# Substitutions in a minibinder against a cyclic nucleotide-binding domain

The starting design is a 63-residue, three-helix minibinder that sits mainly against helices of its target, a cyclic nucleotide-binding domain-containing protein from the Terrabacteria group. All structures and binding outcomes here are computed predictions, not laboratory measurements.

Target sequence: MAKDDKLDRLARVALFRACSQAELRHIARLAEDVSIAAGDEVVREGTEGREFFAIAEGTATVTRGGGPVATLGPGDYFGELALLGGVPRDASVTAATNMQVIVMGHREFLGLLAEVPSLNAKILAGLARRLHDADVALGGGLRVL

Starting design: MTDKEIRLLFMAQLLEQIPETPKREGESPDEYVDRIYERLQRFAARFQREYGVDNAFLAFFAI

In silico complex, binder last:
Amino acid sequence: MAKDDKLDRLARVALFRACSQAELRHIARLAEDVSIAAGDEVVREGTEGREFFAIAEGTATVTRGGGPVATLGPGDYFGELALLGGVPRDASVTAATNMQVIVMGHREFLGLLAEVPSLNAKILAGLARRLHDADVALGGGLRVL
Amino acid sequence: MTDKEIRLLFMAQLLEQIPETPKREGESPDEYVDRIYERLQRFAARFQREYGVDNAFLAFFAI
Repeated sequence: MAKDDKLDRLARVALFRACSQAELRHIARLAEDVSIAAGDEVVREGTEGREFFAIAEGTATVTRGGGPVATLGPGDYFGELALLGGVPRDASVTAATNMQVIVMGHREFLGLLAEVPSLNAKILAGLARRLHDADVALGGGLRVL
Repeated sequence: MTDKEIRLLFMAQLLEQIPETPKREGESPDEYVDRIYERLQRFAARFQREYGVDNAFLAFFAI
């Protein structure tokens, strides 16, 4: 019952879209599906983080040094440096709305990438898109202006 | 290279380490993950030294 709901949410996460049903069931065993209330802090800048997060529903605000630097929504992910283990978080992530997130520890995330290497290209493409969006949001697209 | 290009290069090369680390016969899943993890840490340290960058620079949301 709850397992089927989790599989449905996983299948709608853009990062996992190309995964087979067998791969989705594997992810479901590795990951936790978590509800987060608006206003709750998901990760805090400067703390060691060992979790990877993929957003299924809702939005989050990313802050650094107290100032907002990005907004994340469905299909986005964060904490990808969990591949390196317990590295300090470089930013805080706070729920802007109620959220549903898929959470896995760094060991589970690393194991997943080892078994499903096609996810590597998707992670890289998402990071490239995030970097492009950050340039646009800062008004950096204004050339000499 | 721009900062964006260095960050993308880091992640591309970091992720590349994983398929370059084949599982060994008789190795448990935990042992395999440990070995990949150690390889990733060594790569990251080498990259940071080579490009003169730190963890804060490589954090994707600080960009």

Binder helix 1 lays Leu8, Met11, Ala12, Leu14, Leu15 and Ile18 across a hydrophobic surface that includes target Leu83, Leu84, Leu110, Leu124 and Leu127. Helix 2 shares this surface, and its Asp30 and Asp34 form salt bridges with target Arg107. Helix 3 rests Ala59 against target Asp90.

Each design is built from and compared with the baseline, the best design so far. Residues belong to the binder unless marked as the target's.

## 1. Serine in place of Phe10, arginine in place of Ile36

Phe10 in helix 1 grazes target Leu81 and Leu84, and Ile36 in helix 2 packs against target Leu110. The variant should bind far less tightly than the baseline, and the model cannot place it reliably. Polar groups probably suit this hydrophobic surface poorly, though the two effects cannot be separated.

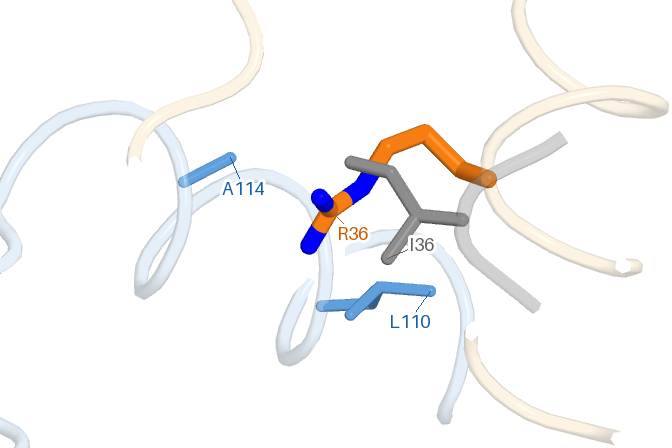
Arginine in place of Ile36 near target Leu110 and Ala114, overlaid on the earlier pose, with the old side chain gray, the new one orange and target residues blue. Here and below, any dashes link polar atoms that lie close in one sampled model; the description keeps to bonds found in a majority of the models.

## 2. Aspartate in place of Lys4, arginine in place of Phe60

Lys4 in helix 1 rests on target Leu131, which Phe60 in helix 3 only brushes. This design is a keeper: it is predicted to bind better and becomes the baseline.

Asp4 retains the contact, Arg60 makes a backbone hydrogen bond with target Arg64, and Ala62 meets target Glu80. The added contacts may outweigh having like charges close together, Asp4 by target Asp135 and Arg60 by target Arg64. Neither substitution can be credited alone.

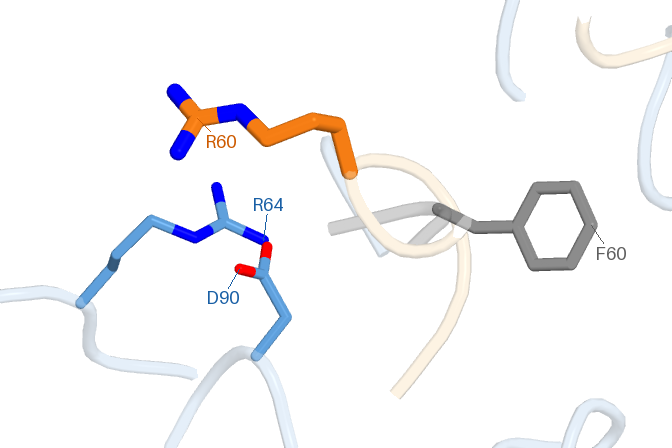
Arginine in place of Phe60 near target Arg64 and Asp90, with the old binder overlaid on the new pose.

## 3. Tryptophan in place of Tyr32

Tyr32 in helix 2 lies against target Ala114. The substitution boosts predicted binding and is carried forward. Trp32 spans target Ala114 and Glu115, while Ile63 gains contact with target Arg130. The larger ring may cover more surface, though that need not be the cause of the gain.

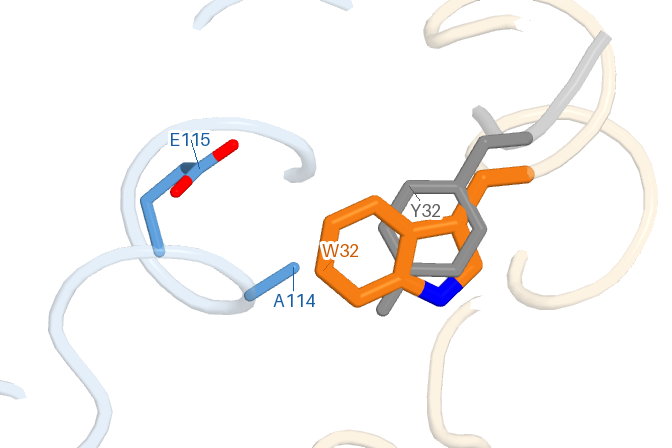
Tryptophan in place of Tyr32 beside target Ala114 and Glu115.

## 4. Isoleucine in place of Leu40

Leu40 in helix 2 contacts target Leu83 and Leu110. The variant should bind about as well as the baseline, which stays unchanged. Ile40 touches only target Leu110, suggesting that a similarly sized aliphatic residue suffices.

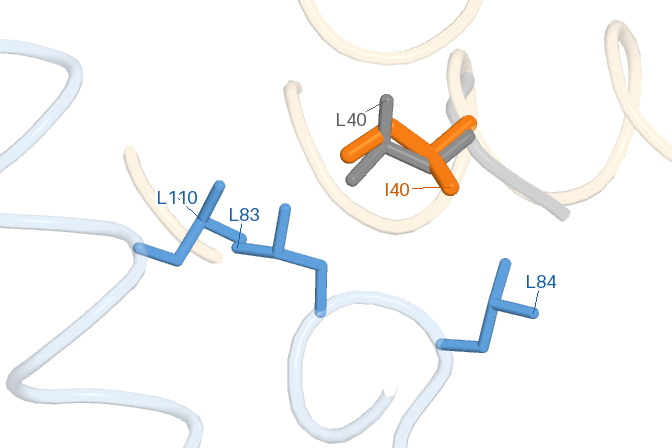
Isoleucine in place of Leu40 near target Leu83, Leu84 and Leu110.

## 5. Isoleucine in place of Phe10

In the baseline, Phe10 leans on target Leu84. This design is dropped, with far worse predicted binding. Ile10 has no stable target contact, so the shorter, branched side chain probably cannot fill the ring's space.

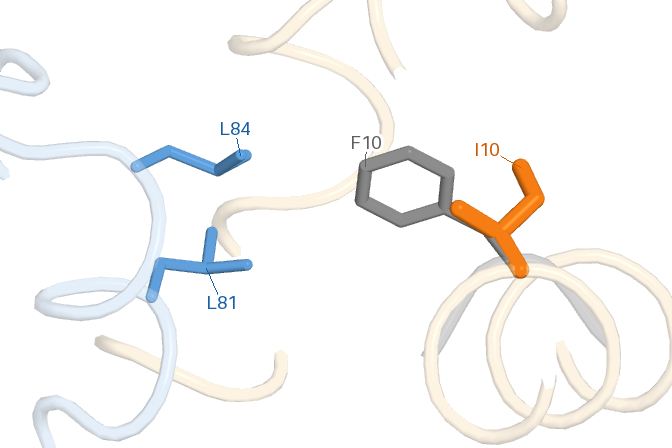
Isoleucine in place of Phe10 near target Leu81 and Leu84.

## 6. Phenylalanine in place of Asp34

Asp34 in helix 2 forms a salt bridge with target Arg107. The substitution reduces modelled binding. Phe34 finds no lasting contact, Asp30 loses its backbone hydrogen bond with target Arg107, and Ile18 and Ile36 come off target Leu110. The salt bridge seems to help seat the surrounding interface.

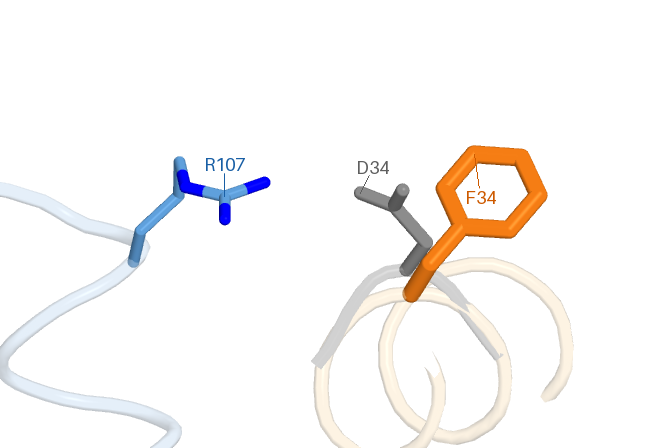
Phenylalanine in place of Asp34 beside target Arg107.

## 7. Glutamine in place of Val33, valine in place of Ile63

Val33 in helix 2 touches target Arg107 and Leu110. The C-terminal Ile63 nestles among target Val62, Leu72, Phe78 and Arg130, with a backbone-to-backbone hydrogen bond to target Gly79. The variant is expected to bind less tightly than the baseline.

Gln33 only skims target Arg107, Leu110 and Gly111, and Val63 keeps just target Val62 and Phe78, although Arg60 gains packing against target Arg64. Thinner contact at either substituted site could explain the loss.

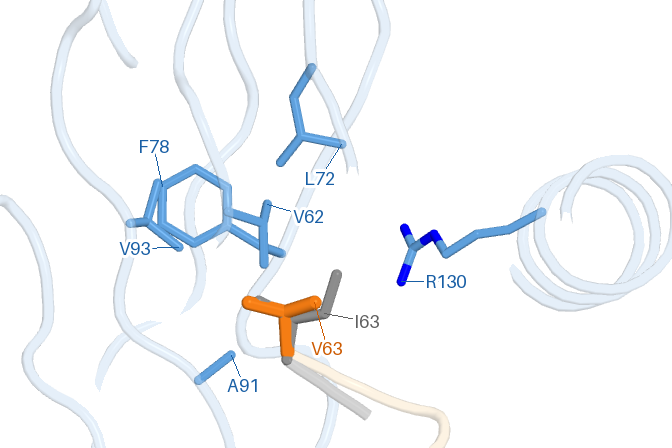
Valine in place of Ile63 near target Val62, Leu72, Phe78 and Arg130.

## 8. Valine in place of Ile36

Ile36 sits against target Leu110. This design is discarded, as its computed binding is far worse. Val36 still reaches the same leucine, so the contacts do not explain why removing one carbon costs so much.

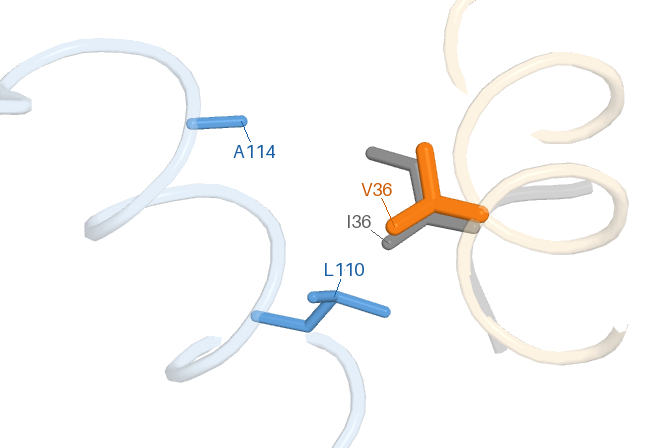
Valine in place of Ile36 near target Leu110 and Ala114.

## 9. Valine in place of Phe61

Phe61 in helix 3 covers target Leu127 and Leu131. The substitution weakens predicted binding. Val61 keeps target Leu131 and adds a backbone hydrogen bond with target Arg130, while Ala44 settles against target Leu84. These gains apparently do not replace the ring's packing against target Leu127.

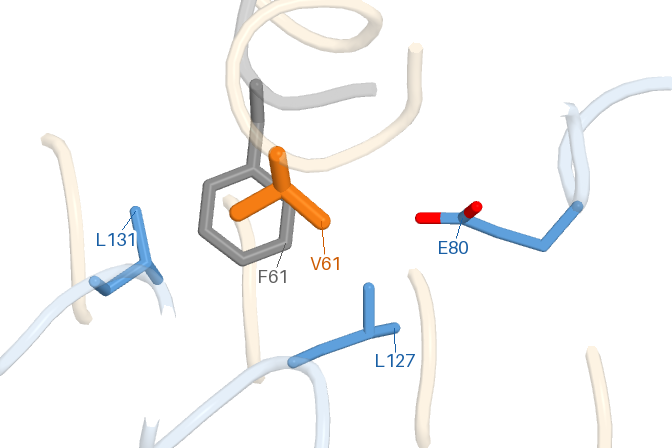
Valine in place of Phe61 near target Glu80, Leu127 and Leu131.

## 10. Tyrosine in place of Leu40

Leu40 rests against target Leu83 and Leu110. The variant should bind much less tightly than the baseline, and no dependable bound structure emerges. Since isoleucine is tolerated, tyrosine's bulk or its hydroxyl is the likely problem.

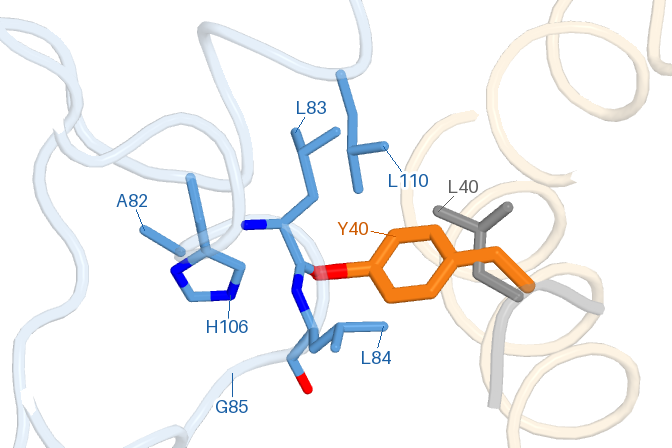
Tyrosine in place of Leu40 near target Leu83, Leu84, His106 and Leu110.

## 11. Leucine in place of Val33

Val33 contacts target Arg107 and Leu110. The prediction is no gain and no loss, so valine stays. Leu33 keeps both contacts and adds target Gly111, suggesting there is room for a larger side chain but little reward.

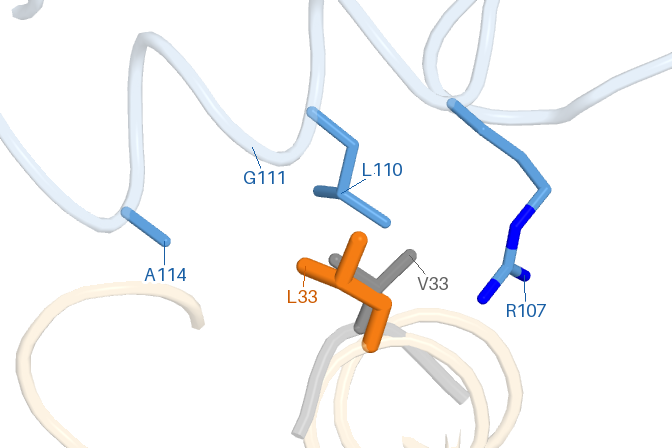
Leucine in place of Val33 near target Arg107, Leu110 and Gly111.

## 12. Glutamine in place of Ala44, histidine in place of Ile63

Ala44 in helix 2 grazes target Leu84, while Ile63 contacts target Val62, Leu72, Phe78, Gly79 and Arg130. Together the substitutions lower predicted binding.

Gln44 brushes target Leu84 and Val87, His63 retains only target Arg130, and Gln41 loses its hydrogen bond to the backbone of target Leu84. Histidine may be too polar for the patch around the binder's tail, but either substitution could be responsible.

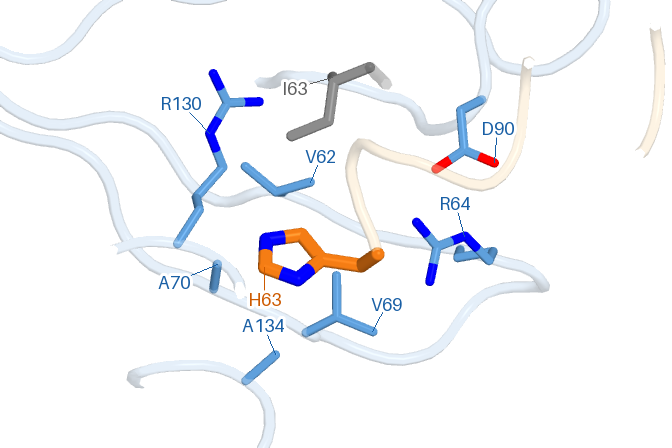
Histidine in place of Ile63 near target Val62, Arg64 and Arg130, with the old binder overlaid on the new pose.

## 13. Glutamate in place of Ala62

Ala62, in the terminal loop, touches target Leu81. The variant should bind less tightly than the baseline. Glu62 leaves the leucine and makes only glancing contact with target Arg64 and Arg130, apparently giving up hydrophobic packing without earning a salt bridge.

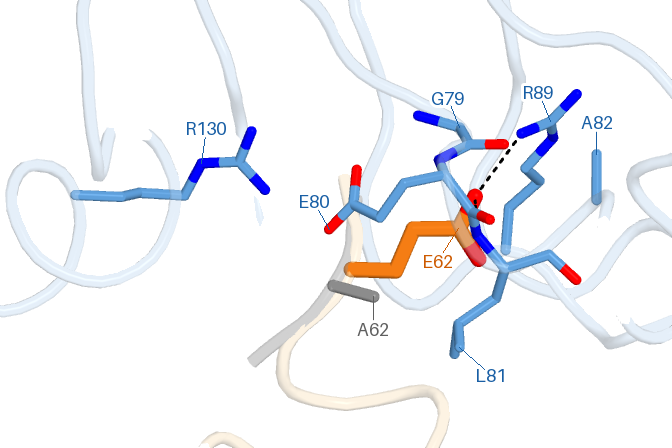
Glutamate in place of Ala62 near target Glu80, Leu81 and Arg130.

## 14. Glutamate in place of Asp30, alanine in place of Val33

Asp30 in helix 2 holds target Arg107 through a salt bridge and a backbone hydrogen bond, and Val33 meets target Arg107 and Leu110. This design is dropped for far worse predicted binding.

Glu30 hardly contacts the arginine, Ala33 touches nothing else on the target, and Ile18 loses target Leu110. The charge is unchanged, so side-chain length probably matters at one or both positions.

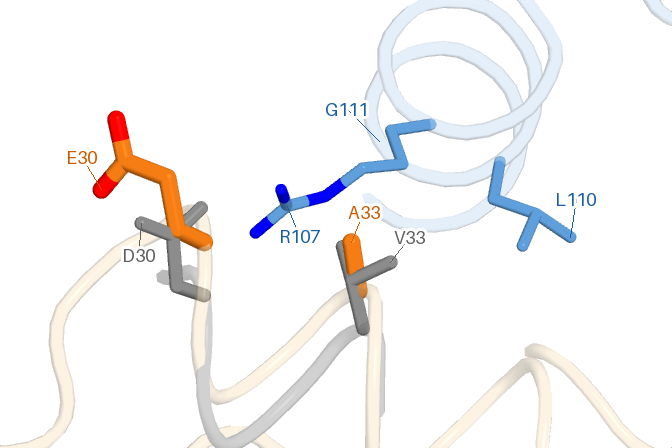
Glutamate in place of Asp30 and alanine in place of Val33 near target Arg107, Leu110 and Gly111.

## 15. Isoleucine in place of Leu8

In the baseline, Leu8 in helix 1 lies on target Leu124 and Ala128. The substitution leaves predicted binding about where it was and is not kept. Ile8 meets target Leu127 and Leu131 instead, plausibly an even exchange of hydrophobic contacts.

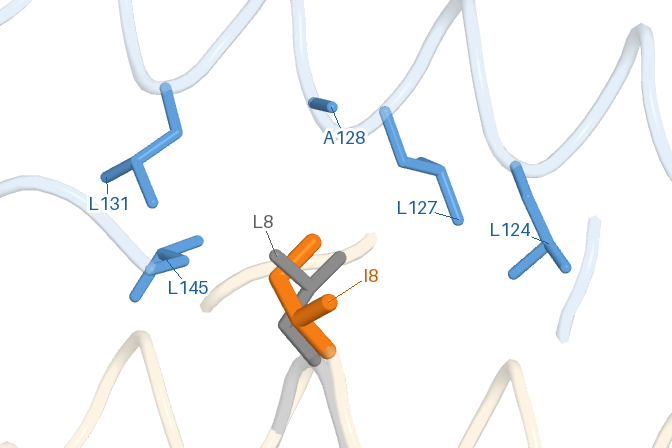
Isoleucine in place of Leu8 near target Leu124, Leu127, Ala128 and Leu131.

## 16. Histidine in place of Trp32

Trp32 spans target Ala114 and Glu115. The variant should bind about as well as the baseline, which keeps tryptophan. His32 only grazes target Ala114, so contact area alone does not explain tryptophan's advantage over tyrosine.

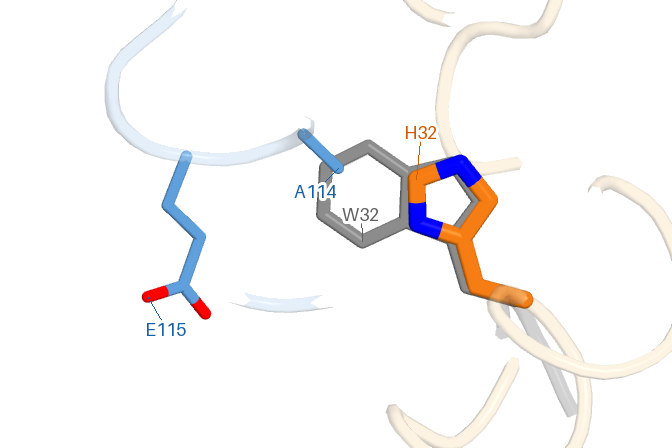
Histidine in place of Trp32 beside target Ala114 and Glu115.

## 17. Tyrosine in place of Arg7

Arg7 in helix 1 has no consistent target contact. This design is a keeper, with far better predicted binding, and becomes the baseline.

Tyr7 hydrogen-bonds to target Glu80. Elsewhere, Asn55 gains contact with target Val87 and Phe61 loses target Leu127. The rigid ring probably presents its hydroxyl to the carboxylate while suiting the leucine-rich surroundings better than a flexible, charged arginine.

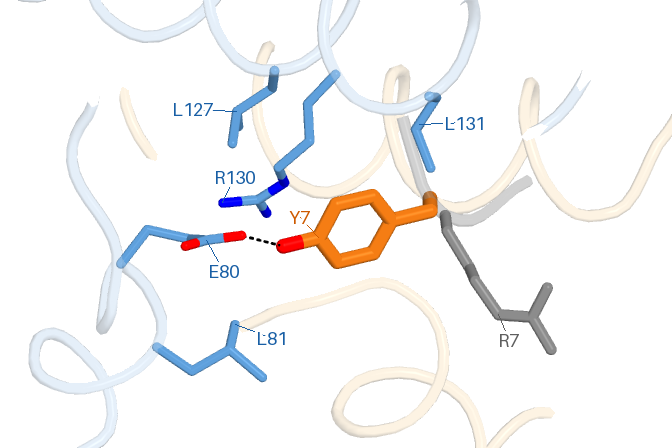
Tyrosine in place of Arg7 near target Glu80, Leu81, Leu127, Arg130 and Leu131.

## 18. Tryptophan in place of Phe10, tyrosine in place of Leu14

Both helix 1 residues touch target Leu84, and Leu14 also meets target Leu83. The pair sharply reduces predicted binding and is not kept.

Trp10 stays on target Leu84, while Tyr14 leaves it, packing against target Leu83 and hydrogen-bonding to its backbone. Tyr7 gains target Leu127, and Met11 gains target Leu124. These contacts do not account for so large a loss, though either bulkier residue may crowd the interface.

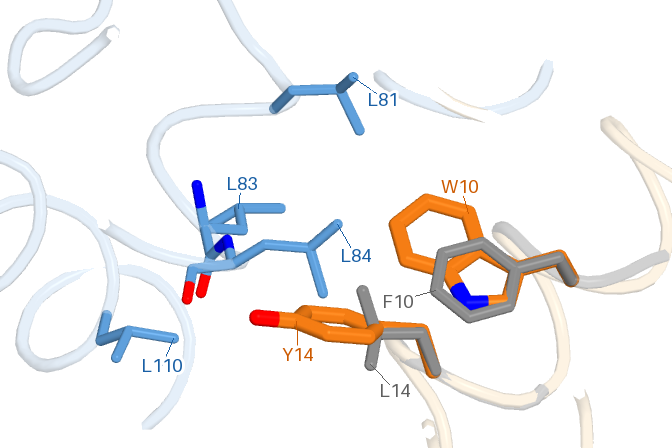
Tryptophan in place of Phe10 and tyrosine in place of Leu14 near target Leu81, Leu83, Leu84 and Leu110.

## The best design

Design 17 ranks highest, with a confidently modelled interface and far better predicted binding than the start. It carries aspartate in place of Lys4, tyrosine in place of Arg7, tryptophan in place of Tyr32 and arginine in place of Phe60.

Final sequence: MTDDEIYLLFMAQLLEQIPETPKREGESPDEWVDRIYERLQRFAARFQREYGVDNAFLARFAI

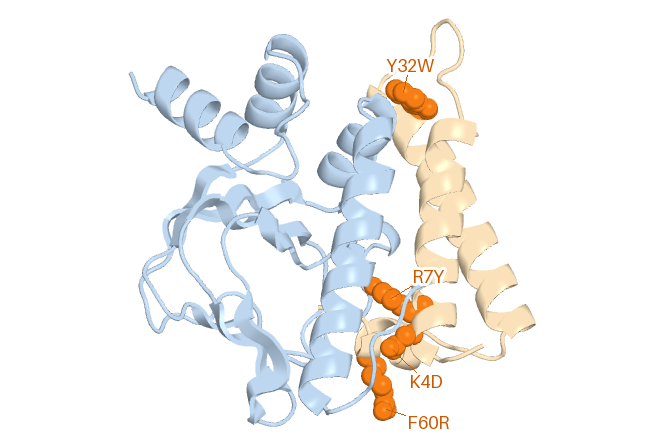
The whole final complex, with the target pale blue, the binder pale orange and side chains that differ from the start as orange spheres.

## What this target wants from a binder

The predictions favor a closely fitted hydrophobic face over the target's leucines. Phe10 and Ile36 are especially sensitive, and they sit alongside Met11, Leu14, Leu15, Ile18 and Tyr37. Positions 8 and 40 accept leucine or isoleucine, position 33 valine or leucine, and position 32 tryptophan or histidine.

Around that face, the models favor tyrosine at position 7 for target Glu80 and aspartates at 30 and 34 for target Arg107, with the evidence clearer for Asp34. Near the C terminus they prefer aromatic Phe61, small Ala62 and probably hydrophobic Ile63. Asp4 and Arg60 are supported only as a pair.

The predictions argue against shrinking positions 10, 36 or 61, placing tyrosine at 40, enlarging 10 and 14 together, putting an acid at 62, or giving up the salt bridge from Asp34 to target Arg107.